Editing a minibinder against a thioredoxin-like protein

The target is a thioredoxin-like fold domain-containing protein from Betaproteobacteria: MALDASVMRAQAKPMVVLYSQAECSWCEEARHYLVPMSTAPASRDHALFRQVNIDSEVTLTDFGGVRTTHRAFARARKVRLTPTVVLYDADGKQLGEAIVGMRLPDFYGQYIINAIEAARSTLKPH

The starting binder has 66 residues: MASYEELKRAFEEEGMQADEEVYAAIYRAYQRGLSYEEFREVLSEYLESDDSVRQIYRIKERLRRR

This is the structural model for those sequences.
Amino acid sequence: MALDASVMRAQAKPMVVLYSQAECSWCEEARHYLVPMSTAPASRDHALFRQVNIDSEVTLTDFGGVRTTHRAFARARKVRLTPTVVLYDADGKQLGEAIVGMRLPDFYGQYIINAIEAARSTLKPH
Amino acid sequence: MASYEELKRAFEEEGMQADEEVYAAIYRAYQRGLSYEEFREVLSEYLESDDSVRQIYRIKERLRRR
């Protein structure tokens, strides 16, 4: 997160965070949308894509450079439902509303694209 | 009265999954028949979004009516 912040500031990019957990079929479905976006030329340059596992004690450095865990990072932000997608600026401020669950799978990709476009607009005001 | 496993299945039908601590809190609130405001207060420790709390409350009410 902290190393990503300098790239995000330099390029006015939001970070798209997928909150996931073990044995979560809808999280797998969310990754089917997000992983291609993270590698495709049309979208990979519009945002940074990262995953946080709400059930994991793996070490994570937050936007402020503070060491924590994936689980603690999610709990501090009250993300306890998966899949959840949240967009952040370089300071770790939430951009727009969280996308909680996968209620409309056919439109999930469009929701993410729209959220990225809105967040980028916020970061590059003209 | 619906079971704990029926609660979990209802969440999956809504496209989401909680952790076990959150499921336990919701199930206890369901068993006690808490009002929306009491339910919201219980969930405020775990969740930020009022939309999520309302969605979960609707699931609880659906299960109660079975």

The site consists mostly of loops. Target Arg75, Lys78 and Arg80 form a basic patch, Leu81 and Val100 offer hydrophobic surface, and Thr82 and Met102 expose backbone for hydrogen bonding. All structures and binding effects here are computed, not measured. Each mutant is compared with the parent sequence, the best design so far, and its edits carry forward only if it does better.

Do p.Glu45Trp and p.Gln55Trp tend to improve or spoil binding? Result: they are predicted to spoil it. Binder Trp55 lies against target Val100, Gly101 and Arg103, where glutamine only grazed Arg103, while position 45 still just brushes target Lys78. Covering more surface does not ensure a better design.

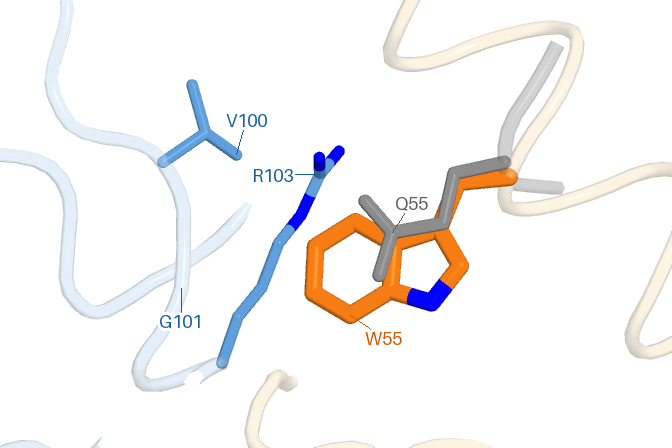
Edit p.Gln55Trp beside target Val100, Gly101 and Arg103, with the old side chain gray, the new one orange and target residues blue. The close-ups each come from a single predicted structure, whose polar contacts are dashed; only those that persist from model to model count as bonds in the text.

Do p.Tyr46Ile and p.Glu48His do anything to binding? Result: yes, they weaken predicted binding. Both positions keep their respective target partners, Arg80 and Lys78, and binder His48 adds a backbone hydrogen bond. Losing an aromatic ring and a negative charge beside basic residues may outweigh that addition.

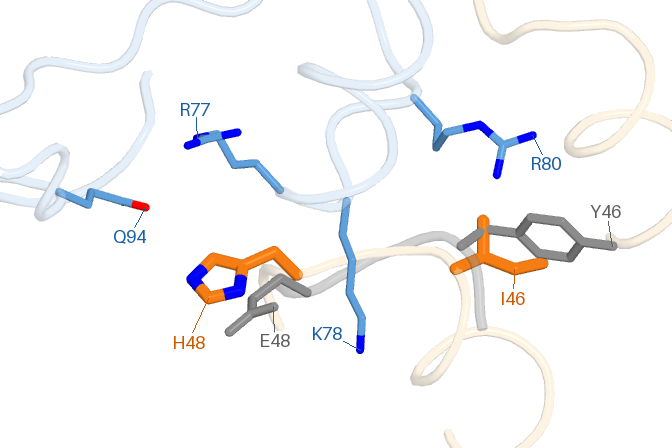
Edits p.Glu48His and p.Tyr46Ile near target Arg77, Lys78 and Arg80.

Do p.Gln17Leu and p.Leu47Val damage binding? Result: they do; modelled binding suffers. Leucine cannot make binder Gln17's side-chain hydrogen bond to the backbone of target Ala22, and the shorter binder Val47 loses its packing against target Leu81. Either loss could matter.

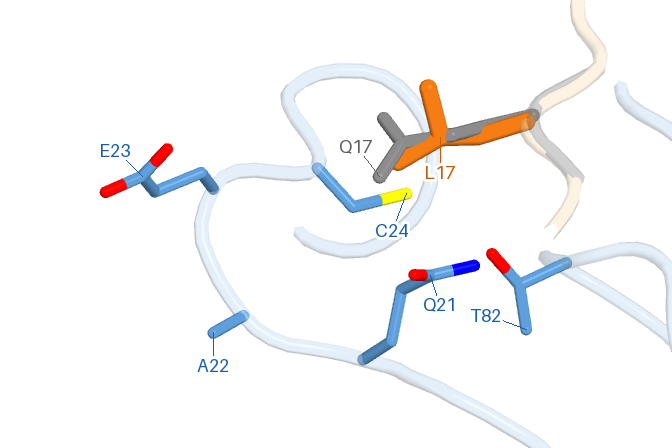
Edit p.Gln17Leu among target Gln21, Ala22, Cys24 and Thr82.

Any benefit from p.Asp19Phe, p.Glu21Tyr, p.Val22Gln and p.Glu48Gly? Result: none; they are a large predicted liability. In the parent sequence, binder Asp19 forms a salt bridge with target Arg80, and binder Glu21 with target Arg75 and Arg80. The mutant cannot be placed reliably, so blaming the lost charges remains an inference.

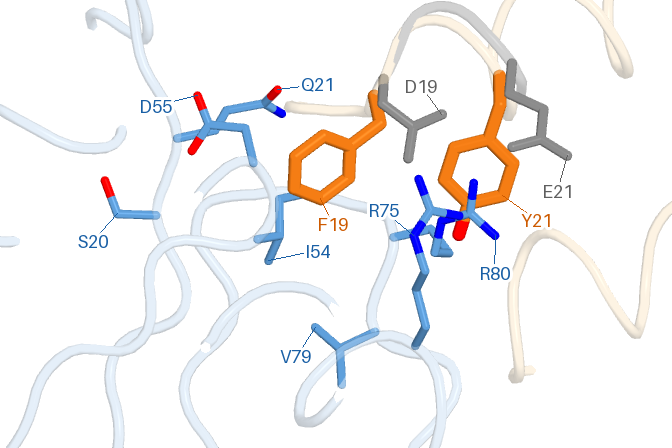
Edits p.Asp19Phe and p.Glu21Tyr, laid onto the earlier pose near target Arg75 and Arg80.

Does the mutant with p.Glu14Arg and p.Glu21Pro gain or lose affinity? Result: it loses predicted affinity. Binder position 14 stays peripheral, but Pro21 gives up the salt bridges to target Arg75 and Arg80. Proline might also disturb the binder's second helix.

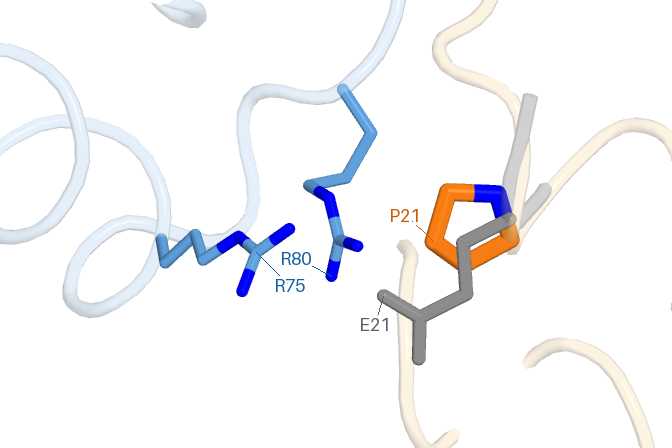
Edit p.Glu21Pro facing target Arg75 and Arg80.

Would you expect p.Asp19Ala and p.Gln55Ala to improve or spoil binding? Result: the prediction is that they spoil it. Binder Ala19 trades the salt bridge with target Arg80 for packing and a backbone hydrogen bond, while binder Ala55 makes no lasting contact. The lost charge pairing is a plausible cause.

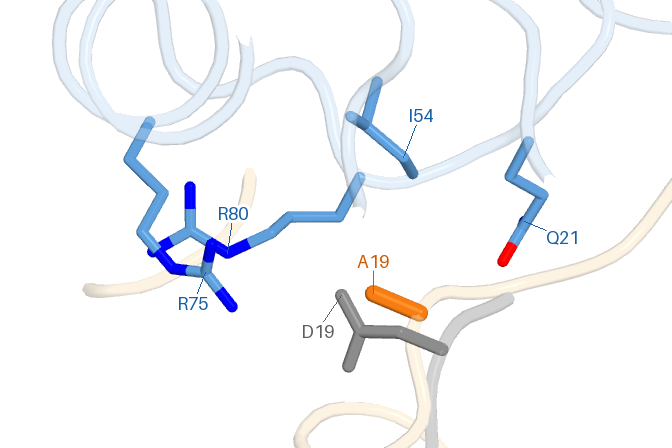
Edit p.Asp19Ala near target Gln21, Ile54, Arg75 and Arg80.

Do p.Glu12Arg, p.Ser52Ile, p.Gln55His and p.Arg66Gln affect binding at all? Result: yes, they strengthen predicted binding, and all four enter the parent sequence. On the binder's fourth helix, glancing contacts become packing: Ile52 against target Val100, His55 against target Arg103. Binder Arg12 keeps the backbone hydrogen bond to target Trp26, and position 66 stays off the interface. The closer fit may explain the gain, though no edit is tested alone.

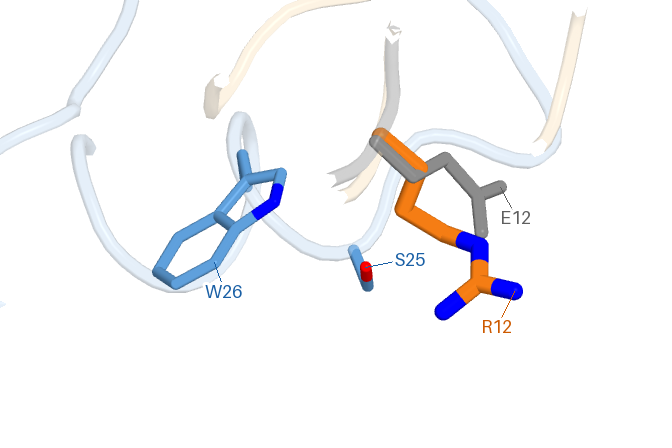
Edit p.Glu12Arg beside target Ser25 and Trp26.

Is binding damaged by p.Glu14Lys, p.Gly15Ala, p.Val22Leu and p.Tyr46Gln? Result: it is; computed binding suffers badly. Beforehand, binder Gly15 pairs backbones with target Met102, and binder Val22 and Tyr46 rest against target Arg80. No dependable arrangement emerges for the mutant, so we cannot tell which contact fails.

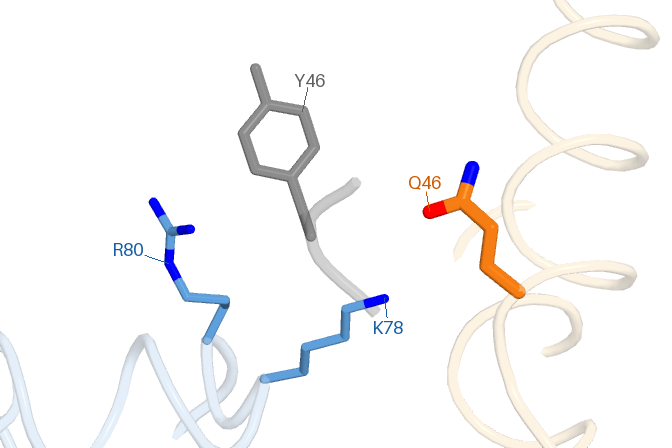
Edit p.Tyr46Gln, laid onto the earlier pose beside target Lys78 and Arg80.

Is there any benefit from p.Leu47Gly and p.His55Glu? Result: none; the predicted cost is large. Binder Glu55 gains a salt bridge with target Arg103, but binder Gly47 has no side chain to cover target Leu81, and binder Ser44 loses its backbone hydrogen bond to target Lys78. Glycine may loosen this binder loop.

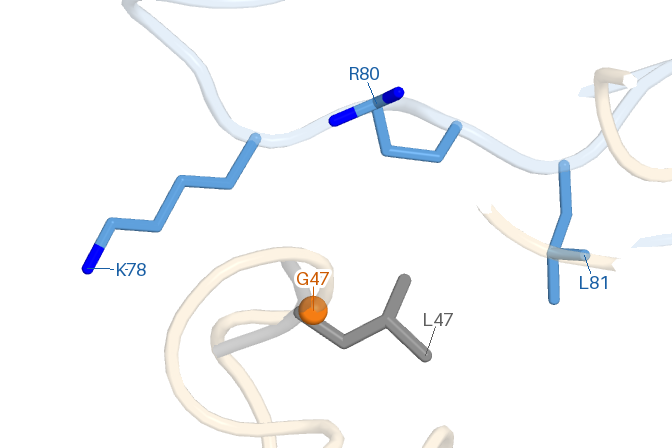
Edit p.Leu47Gly near target Lys78, Arg80 and Leu81.

Is affinity gained or lost with p.Phe11Asn, p.Met16Phe, p.Asp19Ala and p.Leu47Val? Result: predicted affinity falls sharply. Binder Phe11's packing against target Leu81 disappears, although binder Phe16 and Val47 both reach that residue. Binder Ala19 again forfeits the salt bridge to target Arg80. The hydrophobic and electrostatic losses may add up.

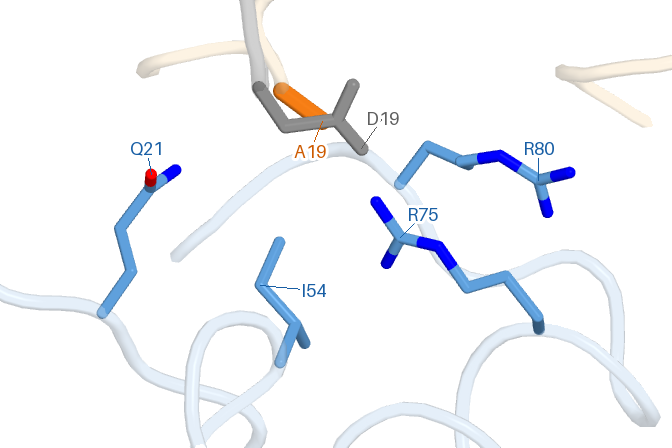
Edit p.Asp19Ala in this mutant, with target Gln21, Ile54, Arg75 and Arg80.

Do p.Gly15Met and p.Tyr46Glu tend to help or spoil binding? Result: they are predicted to spoil it severely. Binder Met15 adds packing against target Trp26, Met102 and Pro105, and binder Glu46 replaces tyrosine's packing on target Arg80 with a salt bridge. However, binder Ser44 loses its bond to target Lys78, and binder Leu47 its hold on target Leu81. The new contacts seem to come at the existing fit's expense.

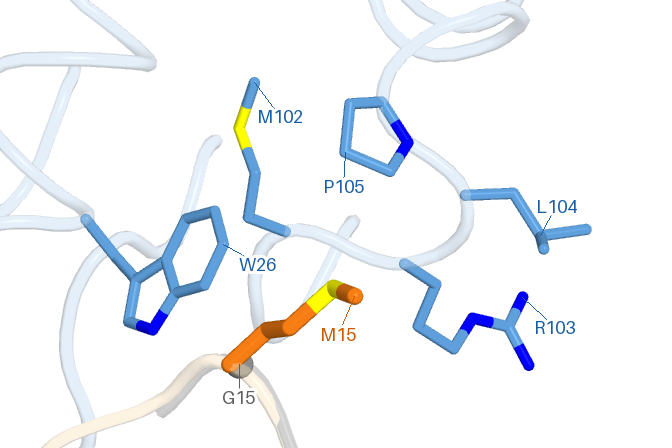
Edit p.Gly15Met among target Trp26, Met102 and Pro105.

Do p.Glu21Asp and p.Leu47Gln make any difference? Result: yes, they weaken modelled binding. The shorter binder Asp21 bridges to target Arg80 but no longer to Arg75, and polar binder Gln47 only skims target Leu81. Reach and hydrophobic character may both count.

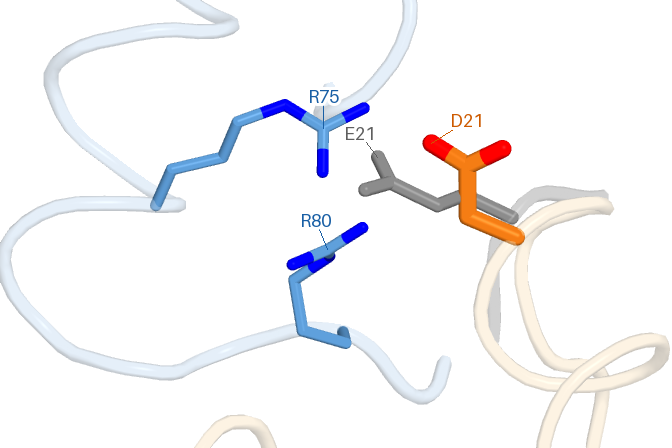
Edit p.Glu21Asp facing target Arg75 and Arg80.

Do p.Asp50Glu and p.Val53Ile harm binding? Result: they don't; predicted binding improves, and both join the parent sequence. Neither position steadily touches the target before or after, so contacts do not explain this. Both new residues generally suit helices better, which might steady the binder's fourth helix.

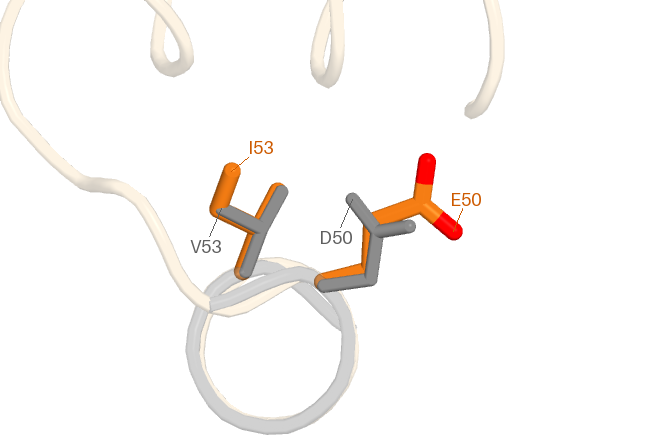
Edits p.Asp50Glu and p.Val53Ile, with no target residue close enough to draw.

Any binding benefit from p.Arg12Trp, p.Ala18Val, p.Glu48Gln and p.Ile52Glu? Result: none; they are a major predicted liability. Binder Trp12 gains contacts with target Ser25 and Trp26. Binder Val18 now meets target Leu81 but loses the backbone hydrogen bond to target Gln21, while binder Leu47 stops packing against target Arg80 and Leu81. Binder Glu52 also puts a charge against hydrophobic target Val100, probably a poor match.

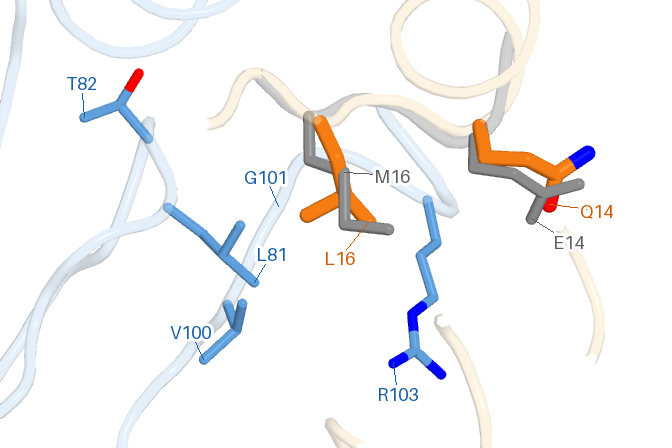
Edits p.Met16Leu and p.Glu14Gln near target Leu81, Val100 and Arg103.

A correction to the order is needed here, because another mutant of the same parent sequence comes just before the one above. Does the mutant with p.Glu14Gln, p.Met16Leu, p.Glu21Gln and p.Tyr46His gain or lose affinity? Result: it loses predicted affinity. Binder Leu16 settles against target Leu81 and Val100, but binder Gln21 offers target Arg75 and Arg80 only hydrogen bonds in place of salt bridges, and binder His46 swaps packing on target Arg80 for a hydrogen bond. Neutral polar partners may serve these arginines less well.

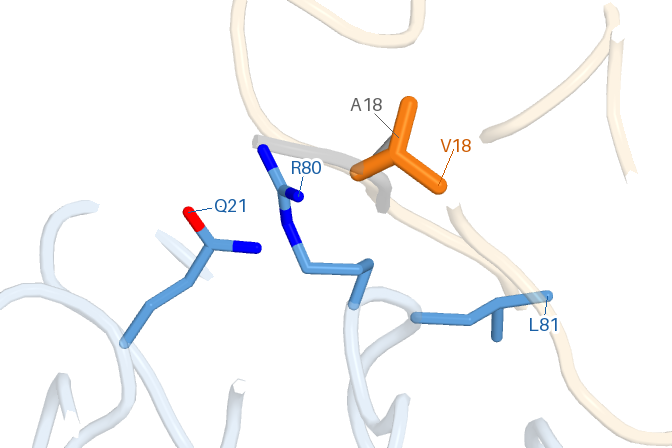
Edit p.Ala18Val near target Gln21, Arg80 and Leu81.

Do p.Ile26Val and p.Lys60Val tend to improve or spoil binding? Result: they are predicted to improve it, and both are kept. Neither position has a lasting target contact before or after, and binder Gln17 even loses a hydrogen bond to target Gln21, so the contacts leave the gain unexplained.

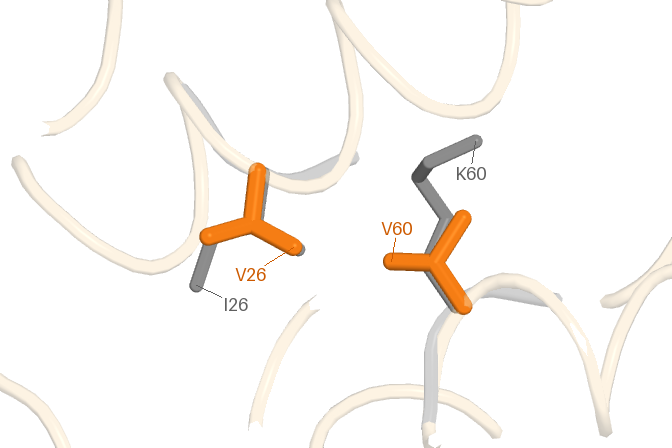
Edits p.Ile26Val and p.Lys60Val, with no target residue near enough to show.

This mutant is the best overall, predicted to be far better than the start: MASYEELKRAFREEGMQADEEVYAAVYRAYQRGLSYEEFREVLSEYLESEDIIRHIYRIVERLRRQ

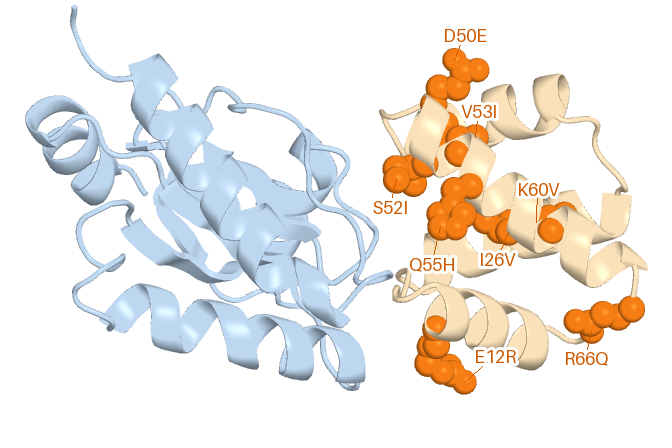
The final complex, with the target pale blue, the binder pale orange and side chains that differ from the start as orange spheres.

What, then, does this target want? Because edits always come in groups, the advice for single positions is inferred. The predictions favor acidic binder Asp19 and Glu21 facing target Arg75 and Arg80, with binder Val22 and aromatic Tyr46 packed against the latter. They favor hydrophobic binder Phe11 and Leu47 over target Leu81, binder Ile52 on target Val100, and binder His55 against target Arg103. Binder Gly15 and Gln17 supply backbone pairing with target Met102 and Thr82, while binder Ser44 and Glu48 hold target Lys78. Helix edits away from the interface can also help.

The predictions disfavor neutralizing or shortening the acids at the arginine patch, replacing binder Gly15 or Tyr46, and making binder Leu47 smaller or polar. They also weigh against adding bulk or a new salt bridge at the price of the established packing around target Leu81.